# Fitting a nanobody to a globin surface

The target is a globin domain-containing protein from the IRL clade. Its largely helical site mixes hydrophobic side chains with histidines and charged groups, so a binder must cover greasy surface without stranding polar atoms away from water. Every outcome here is a prediction drawn from modeled target–binder complexes, not a measurement.

Target sequence: MVCFTEEQEYLVNSSWETFKKNIPQLSIYFYTLILEKVPDAKDMFSFLKNIDGIPHNNSTLEAHAELIFEMTRDSAVQLRAKGKVDVADDVTLEYLGSVHVQKGVIDLHFMVFKEAMLKTIKKAVEDKWSEELDCAWGKAYDELAAAIKKAMGWL

Starting nanobody: QVQLVESGGGLVQAGGSLRLSCAASRSSFIFRLMGWYRQAPGKQRELVADINRNGRSNYADSVKGRFTIARDNAKNTAYLQMNSLKPEDTAVYYCNALGPGIFGLYLWGQGTQVTVSS

Predicted structure:
């Protein structure tokens, strides 16, 4: 079963462009979903620490959502082009892995982020949503997450 | 290790100018967001300016029109041009950048002192 066809890459790229047009509102929705599932995750986000609720018009929050979604979209492009995902150069990847371990990231956090991402894309594209689009984003995210988990020293 | 290294701080008279630079070491990762915060003695660290990868910038009201942020993605470097400096701009200026972590992990520089004398 192939999740990364040419059509799947097109679906991810086009929905990514739709997401970018409404990052302020979609980023708030994204973090709302995460905090509903894992309220304690609030302390893991620098832009949510010591702030009541989820801030509006916050460039840090918007940049973080853009980072996660674009890295996942880039993973889809890489999977289609070369069959693997490279997150960053070796120096940056070592740093990324060590800090995620230091922050106490566990598998639950990756799962909750995935769920929130998929629901956010569904909200962004509305009636253009499809199971193929959902599978494509999910597979791209899983490969990105696997690369990060490997850098953390997990299986 | 990836580090942010600031330069360009110093002592300047009111009305003068300084240009701060912030370079990332040993990384080809293009940060989505780079910026500058400042902290005066006894005060909380506050955002001065930030700029995303596409060049969209945001400024604190207190510096709008006087400060300009820019970046060079090829050099992975951000610049803060500070004109018409006032004594209340005196602070330690910290560069920051949004790292590649999925949990909002920021890289911070060690800070550079800017002192504006009257």
């Amino acid at each position: 079963m192939v999740c990364f066809t040419e059509e799947q890459e097109y679906l991810v790229n086009s929905s990514w462009e739709t997401f970018k047009k409404n990052i302020p509102q979609l980023s708030i929705y994204f973090y709302t979903l995460i905090l509903e599932k894992v309220p304690d995750a609030k302390d893991m986000f620098s832009f949510l620490k010591n702030i009541d609720g989820i801030p509006h018009n916050n460039s840090t929050l918007e940049a973080h959502a853009e980072l996660i979604f674009e890295m996942t979209r880039d993973s889809a492009v890489q999977l289609r082009a070369k069959g693997k995902v490279d997150v960053a150069d070796d120096v940056t990847l070592e740093y990324l892995g060590s800090v995620h371990v230091q922050k106490g990231v566990i598998d639950l956090h990756f799962m909750v982020f995935k769920e929130a991402m998929l629901k956010t894309i569904k909200k962004a594209v509305e009636d253009k949503w499809s199971e193929e689009l959902d599978c494509a984003w999910g597979k791209a995210y899983d490969e990105l997450a696997a690369a990060i988990k490997k850098a953390m020293g997990w299986l | 290790q990836v580090q942010l290294v600031e330069s360009g701080g110093g002592l300047v008279q009111a009305g003068g100018s300084l240009r701060l630079s912030c370079a990332a070491s040993r990384s080809s990762f293009i940060f989505r967001l780079m910026g500058w915060y400042r902290q005066a003695p006894g005060k909380q660290r506050e955002l001065v300016a930030d700029i995303n990868r596409n060049g969209r910038s945001n400024y604190a009201d207190s510096v709008k029109g006087r400060f300009t942020i820019a970046r060079d993605n090829a050099k992975n470097t951000a610049y803060l041009q500070m004109n018409s400096l006032k004594p209340e701009d005196t602070a330690v200026y910290y560069c920051n950048a949004l790292g590649p972590g999925i949990f909002g992990l920021y890289l911070w520089g060690q800070g550079t002192q800017v002192t504006v004398s009257s």

Numbering runs sequentially along each chain rather than following an antibody scheme. Target residues are labelled as such; all others belong to the binder. Each variant is compared with the parent sequence, the best design up to that point.

## 1. L33I/L98W

What happens when two leucines change shape? L33 in CDR1 rests on target A63, and L98 in CDR3 lies against target A63, H64 and L67.

Prediction: The variant is a poorer predicted binder, with no reliable placement on the target. Tryptophan may be too bulky here, but either change could be responsible.

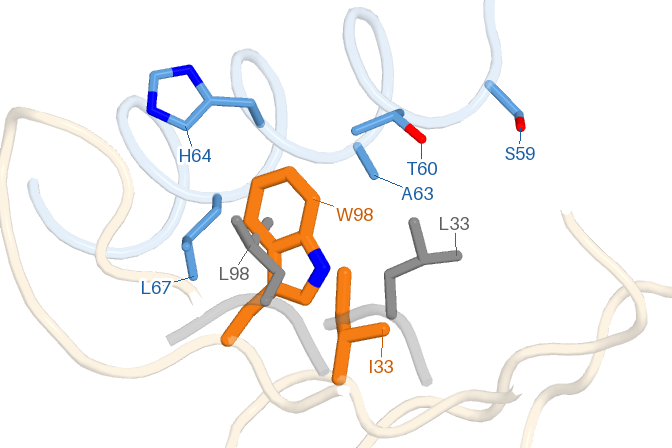
L33I/L98W near target A63, H64 and L67, with old side chains gray, new ones orange and target residues blue. In every panel, a dashed line is a polar contact in that particular model; the text counts only contacts that most of the models share.

## 2. R56Q/G99D

Can two positions with little contact take new polar groups? R56 in CDR2 has no steady partner, and G99 in CDR3 grazes target L67.

Prediction: The effect is strongly negative, and the binding geometry becomes uncertain. Aspartate might restrict the loop or bring charge against hydrophobic surface, though its role is not isolated.

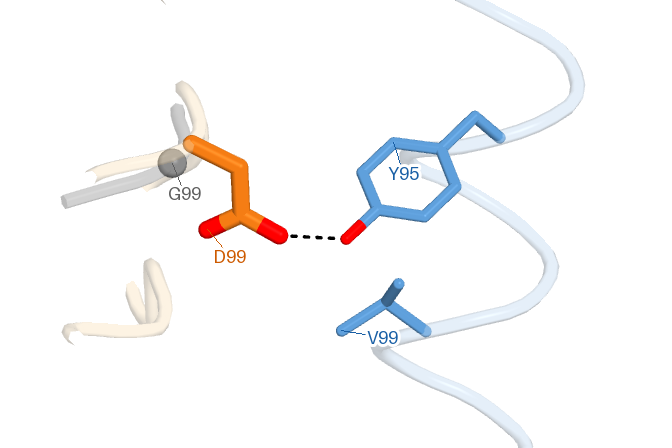
G99D with target Y95 and V99.

## 3. L98F

Does an aromatic ring suit the spot where L98 meets target A63, H64 and L67?

Prediction: This variant is predicted to bind worse and finds no dependable orientation. Together with variant 1, it suggests limited room for rings against this helix.

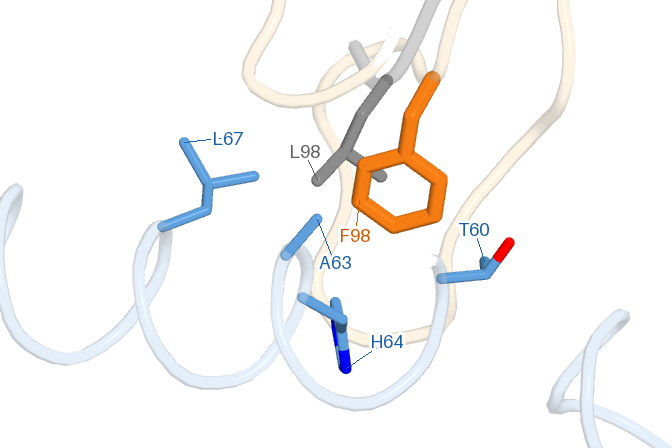
L98F beside target T60, A63, H64 and L67.

## 4. I102E/F103N

Can the tip of CDR3 turn polar? I102 touches target F110 and hydrogen-bonds through its backbone to target H64. F103 nestles among target M44, H100, V105, H109 and F113.

Prediction: The pair is predicted to destabilize the complex severely, leaving no trustworthy arrangement. Burying polar groups in this largely hydrophobic pocket probably costs too much.

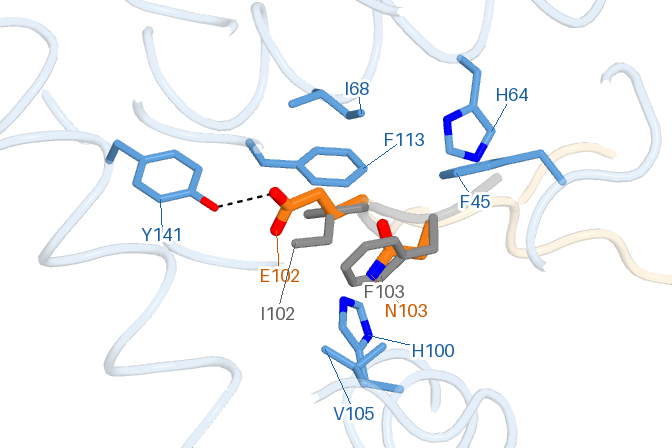
I102E/F103N amid target F45, I68, V105 and F113.

## 5. L33E/G101Y

What do added charge and bulk bring? L33 contacts target A63, while G101 in CDR3 only brushes target L67, L96 and H100.

Prediction: The variant is less likely to bind, by the model, and its position is unresolved. Crowding by tyrosine and a poorly placed glutamate are both plausible causes.

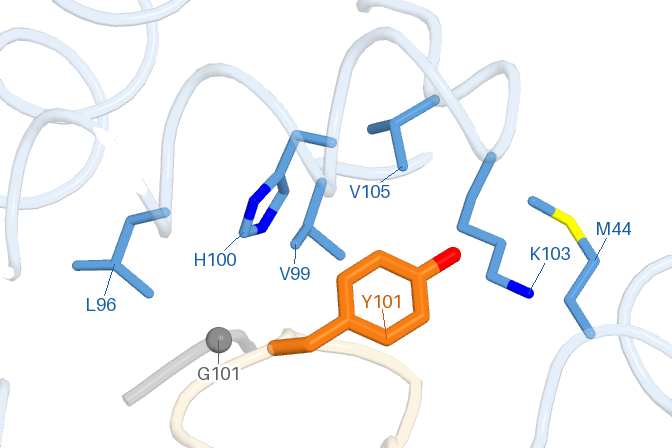
G101Y near target L96, V99 and H100.

## 6. I102L

Does moving a branch point matter? I102 leans on target F110, with its backbone bonded to target H64.

Prediction: The change is predicted to stabilize the complex and is carried forward. L102 keeps those contacts, reaches target H109 and F113, and adds a backbone hydrogen bond to target H100. G101 also bonds to target H64, although P100 and F103 give up some packing. Branching farther from the backbone seems to fit the pocket better.

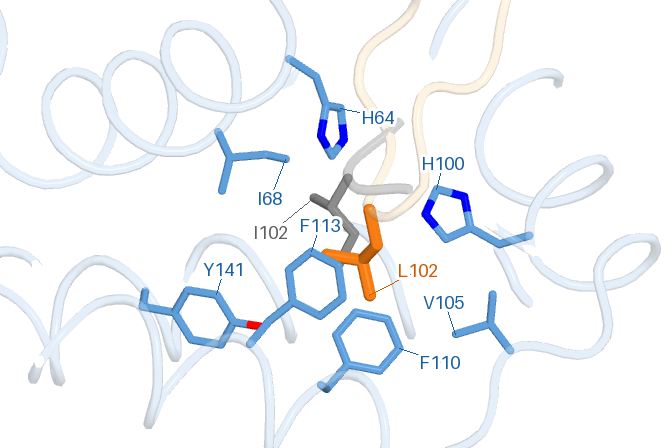
I102L among target H64, H100, F110 and F113.

## 7. R32A

What follows from trimming an arginine? R32 in CDR1 lies along target L67 and forms a salt bridge with target E70.

Prediction: The variant is a far better predicted binder and becomes the parent sequence. A32 sits against target A63 and L67. F29 now meets target Y95, I30 meets target L67, and N52 hydrogen-bonds to target E66, while S27 and S28 each give up a hydrogen bond. Removing the long side chain apparently lets the loops settle in a way worth more than the salt bridge.

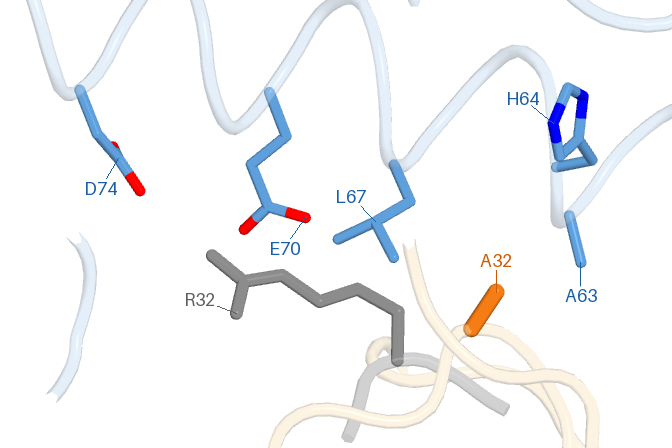
R32A beside target A63, L67 and E70.

## 8. G104D

Is there a place for an acid at G104, whose backbone in CDR3 hydrogen-bonds to target S46 and K103?

Prediction: The effect is negative. D104 bonds to target S46, H64 and K103 and presses against target F45 and F47, but the I30 contact with target L67 and the N52 bond to target E66 disappear. The new bonds may not repay burying a charge beside aromatic rings.

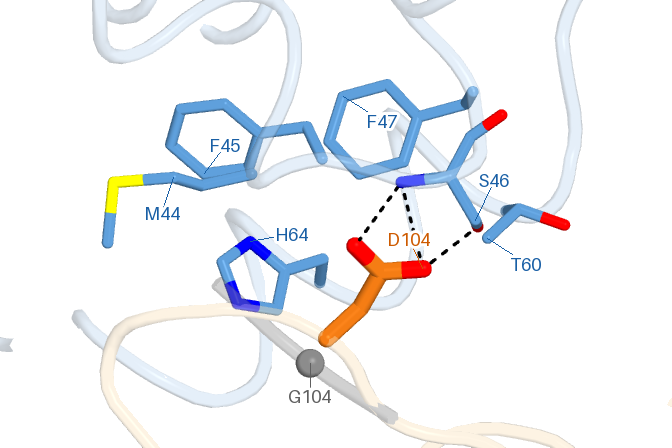
D104 replacing glycine near target F45, S46, F47 and H64.

## 9. L33D/F103Y

How do extra oxygen atoms fare at two hydrophobic contacts? L33 covers target T60 and A63. F103 fills the pocket that includes target A41, M44, F45, V105 and F113.

Prediction: The pair is predicted to bind much worse. D33 makes only glancing contact. Y103 stays in the pocket and hydrogen-bonds to target H109, but lacks F103's backbone bond to target S46. Lost packing at 33 or a buried hydroxyl at 103 could explain the drop.

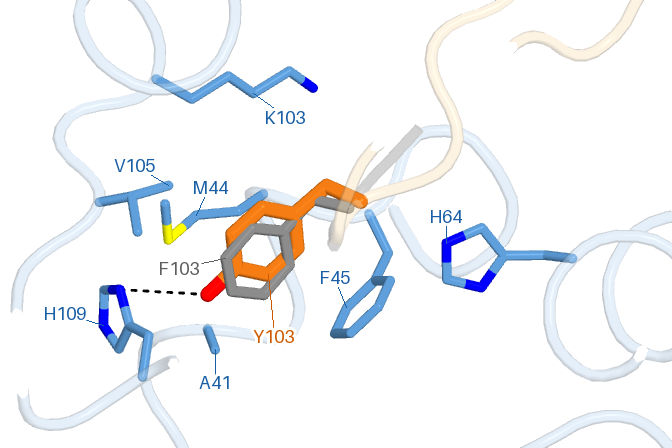
F103Y among target A41, M44, F45 and H109.

## 10. S28G/G104T

What if one loop loses a hydroxyl and another gains one? S28 in CDR1 hydrogen-bonds to target D89, and the G104 backbone to target S46 and K103.

Prediction: The effect is positive, and both changes join the parent sequence. G28 only skims target D89 and T92. T104 keeps the bond to target S46 and trades target K103 for Y95, while F29 gains contact with target V91. A neutral hydroxyl may suit 104 better than aspartate does, but the credit cannot be divided between the changes.

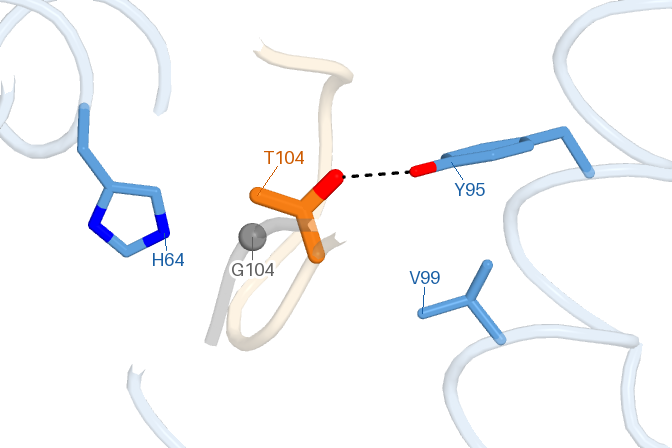
G104T near target H64, Y95 and V99.

## 11. Y106L

Can leucine stand in for Y106, which lies against target S46 and T60 from CDR3?

Prediction: The variant is far less likely to bind, by the model. L106 keeps only target S46. New contacts form elsewhere, but I30 loses target L67 and T92, and A32 loses target A63. The ring may brace the binder's overall orientation.

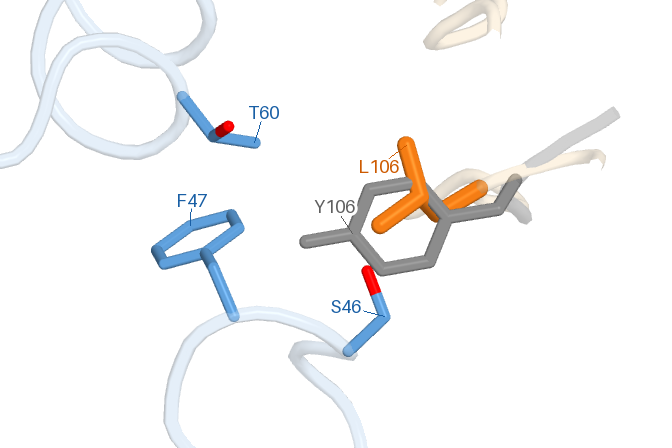
Y106L beside target S46, F47 and T60.

## 12. Y106T

Can a smaller hydroxyl-bearing residue take over Y106's contacts with target S46 and T60?

Prediction: This change is predicted to destabilize the complex greatly. T106 hydrogen-bonds to target S46 but misses T60, and T104 loses its bond to target S46. Neither replacement seems to supply tyrosine's reach and broad face.

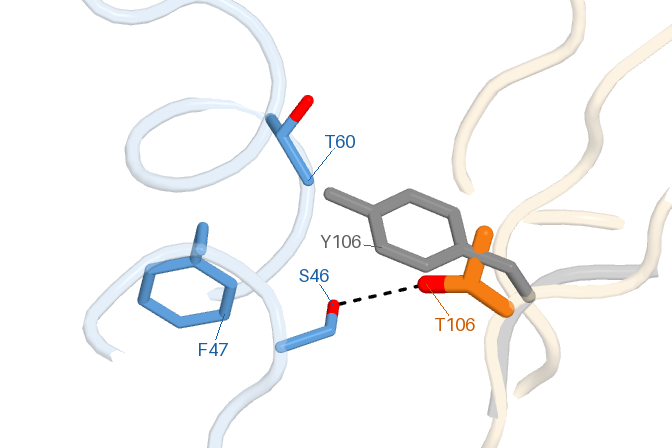
Y106T with target S46, F47 and T60.

## 13. L105D

How does an acid behave in place of L105, which touches target V99 from CDR3 and bonds through its backbone to target Y95?

Prediction: Modeled binding is essentially unchanged, and the parent sequence stays. D105 retains the backbone bond and exchanges the hydrophobic contact for a salt bridge with target K103, apparently an even trade.

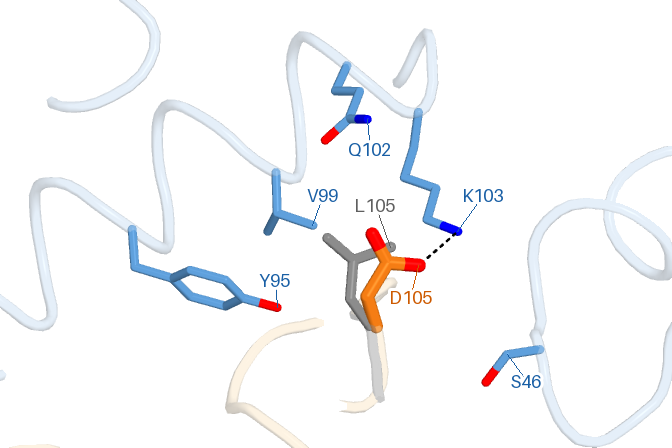
L105D near target Y95, V99 and K103.

## 14. N54L/T104G

What comes of removing two polar side chains? N54 in CDR2 hydrogen-bonds to target E66, and T104 to target S46 and Y95.

Prediction: The result is a poorer predicted binder. L54 touches target K20 and E66 without a hydrogen bond, and G104 returns to target S46 and K103. Losing the bond to target E66, to target Y95, or both may be the cost.

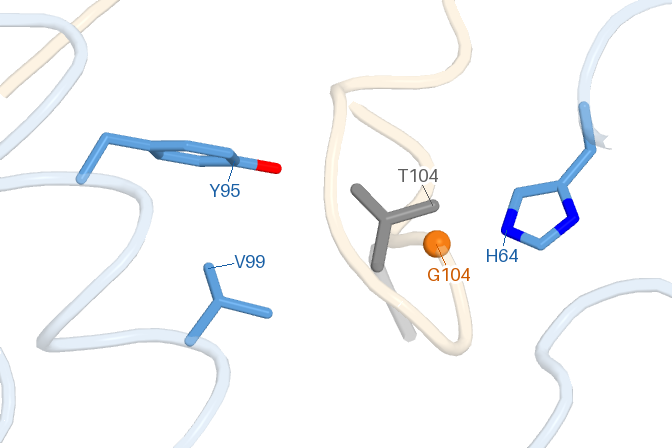
T104G beside target H64, Y95 and V99.

## 15. I30R/F31L

Does CDR1 have use for a new positive charge? I30 bridges target L67 and T92, while F31 scarcely reaches target L67.

Prediction: The variant is predicted to bind worse. R30 touches target L67 and M71 and forms salt bridges with target E70 and D74, while L31 remains peripheral. Lost packing on target T92, and F29's on target V91, may matter, as may the missing ring at 31.

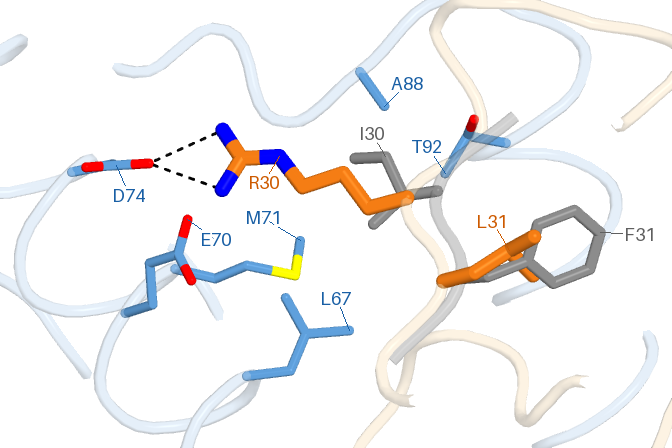
I30R/F31L near target L67, E70, D74 and T92.

## 16. I30R/Y106L

How do these changes combine? I30 contacts target L67 and T92, and Y106 contacts target S46 and T60.

Prediction: The effect is negative, though milder than for Y106L alone. R30 again pairs with target E70 and D74, and L106 hardly touches target S46. The salt bridges may offset part of the loss, so arginine at 30 cannot simply be called harmful.

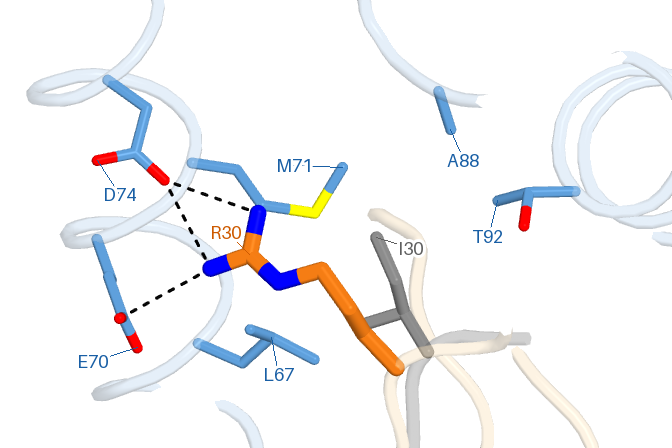
I30R with target L67, E70, D74 and T92.

## What this target wants

The best design is variant 10, carrying S28G/R32A/I102L/G104T. It is predicted to bind far better than the start, with a confidently modeled interface.

Final sequence: QVQLVESGGGLVQAGGSLRLSCAASRSGFIFALMGWYRQAPGKQRELVADINRNGRSNYADSVKGRFTIARDNAKNTAYLQMNSLKPEDTAVYYCNALGPGLFTLYLWGQGTQVTVSS

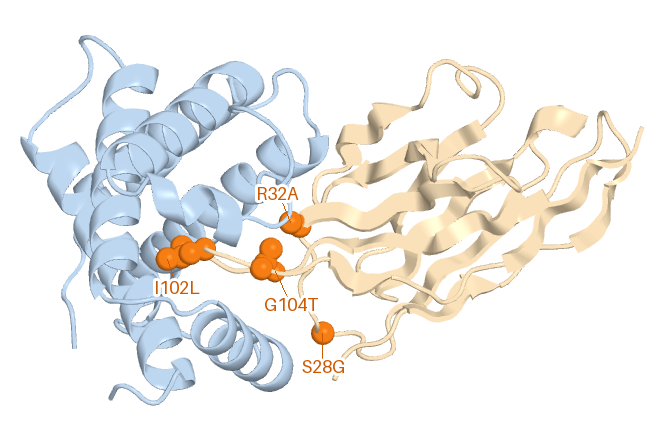
The final complex, with the target pale blue, the binder pale orange and side chains that differ from the start as orange spheres.

The predictions favor a hydrophobic CDR3 tip, with L102 and F103 in the pocket lined by target M44, F45, I68, F110 and F113, and backbone bonds to target H64 and H100. They favor leucine over an aromatic ring at 98, and tyrosine at 106 against target S46 and T60. Threonine at 104 is favored in company with G28, while 105 accepts leucine or aspartate.

In CDR1, they favor a small residue at 32, with F29, I30 and L33 supplying hydrophobic contact around it. CDR2 keeps polar partners for target S59, E62, E66 and E70.

The predictions discourage a polar CDR3 tip, aspartate at 104 and a shortened side chain at 106. Replacing L33, G99 or G101 also looks risky, though those changes occur only in pairs. An added salt bridge or hydrogen bond is no guarantee of better predicted binding.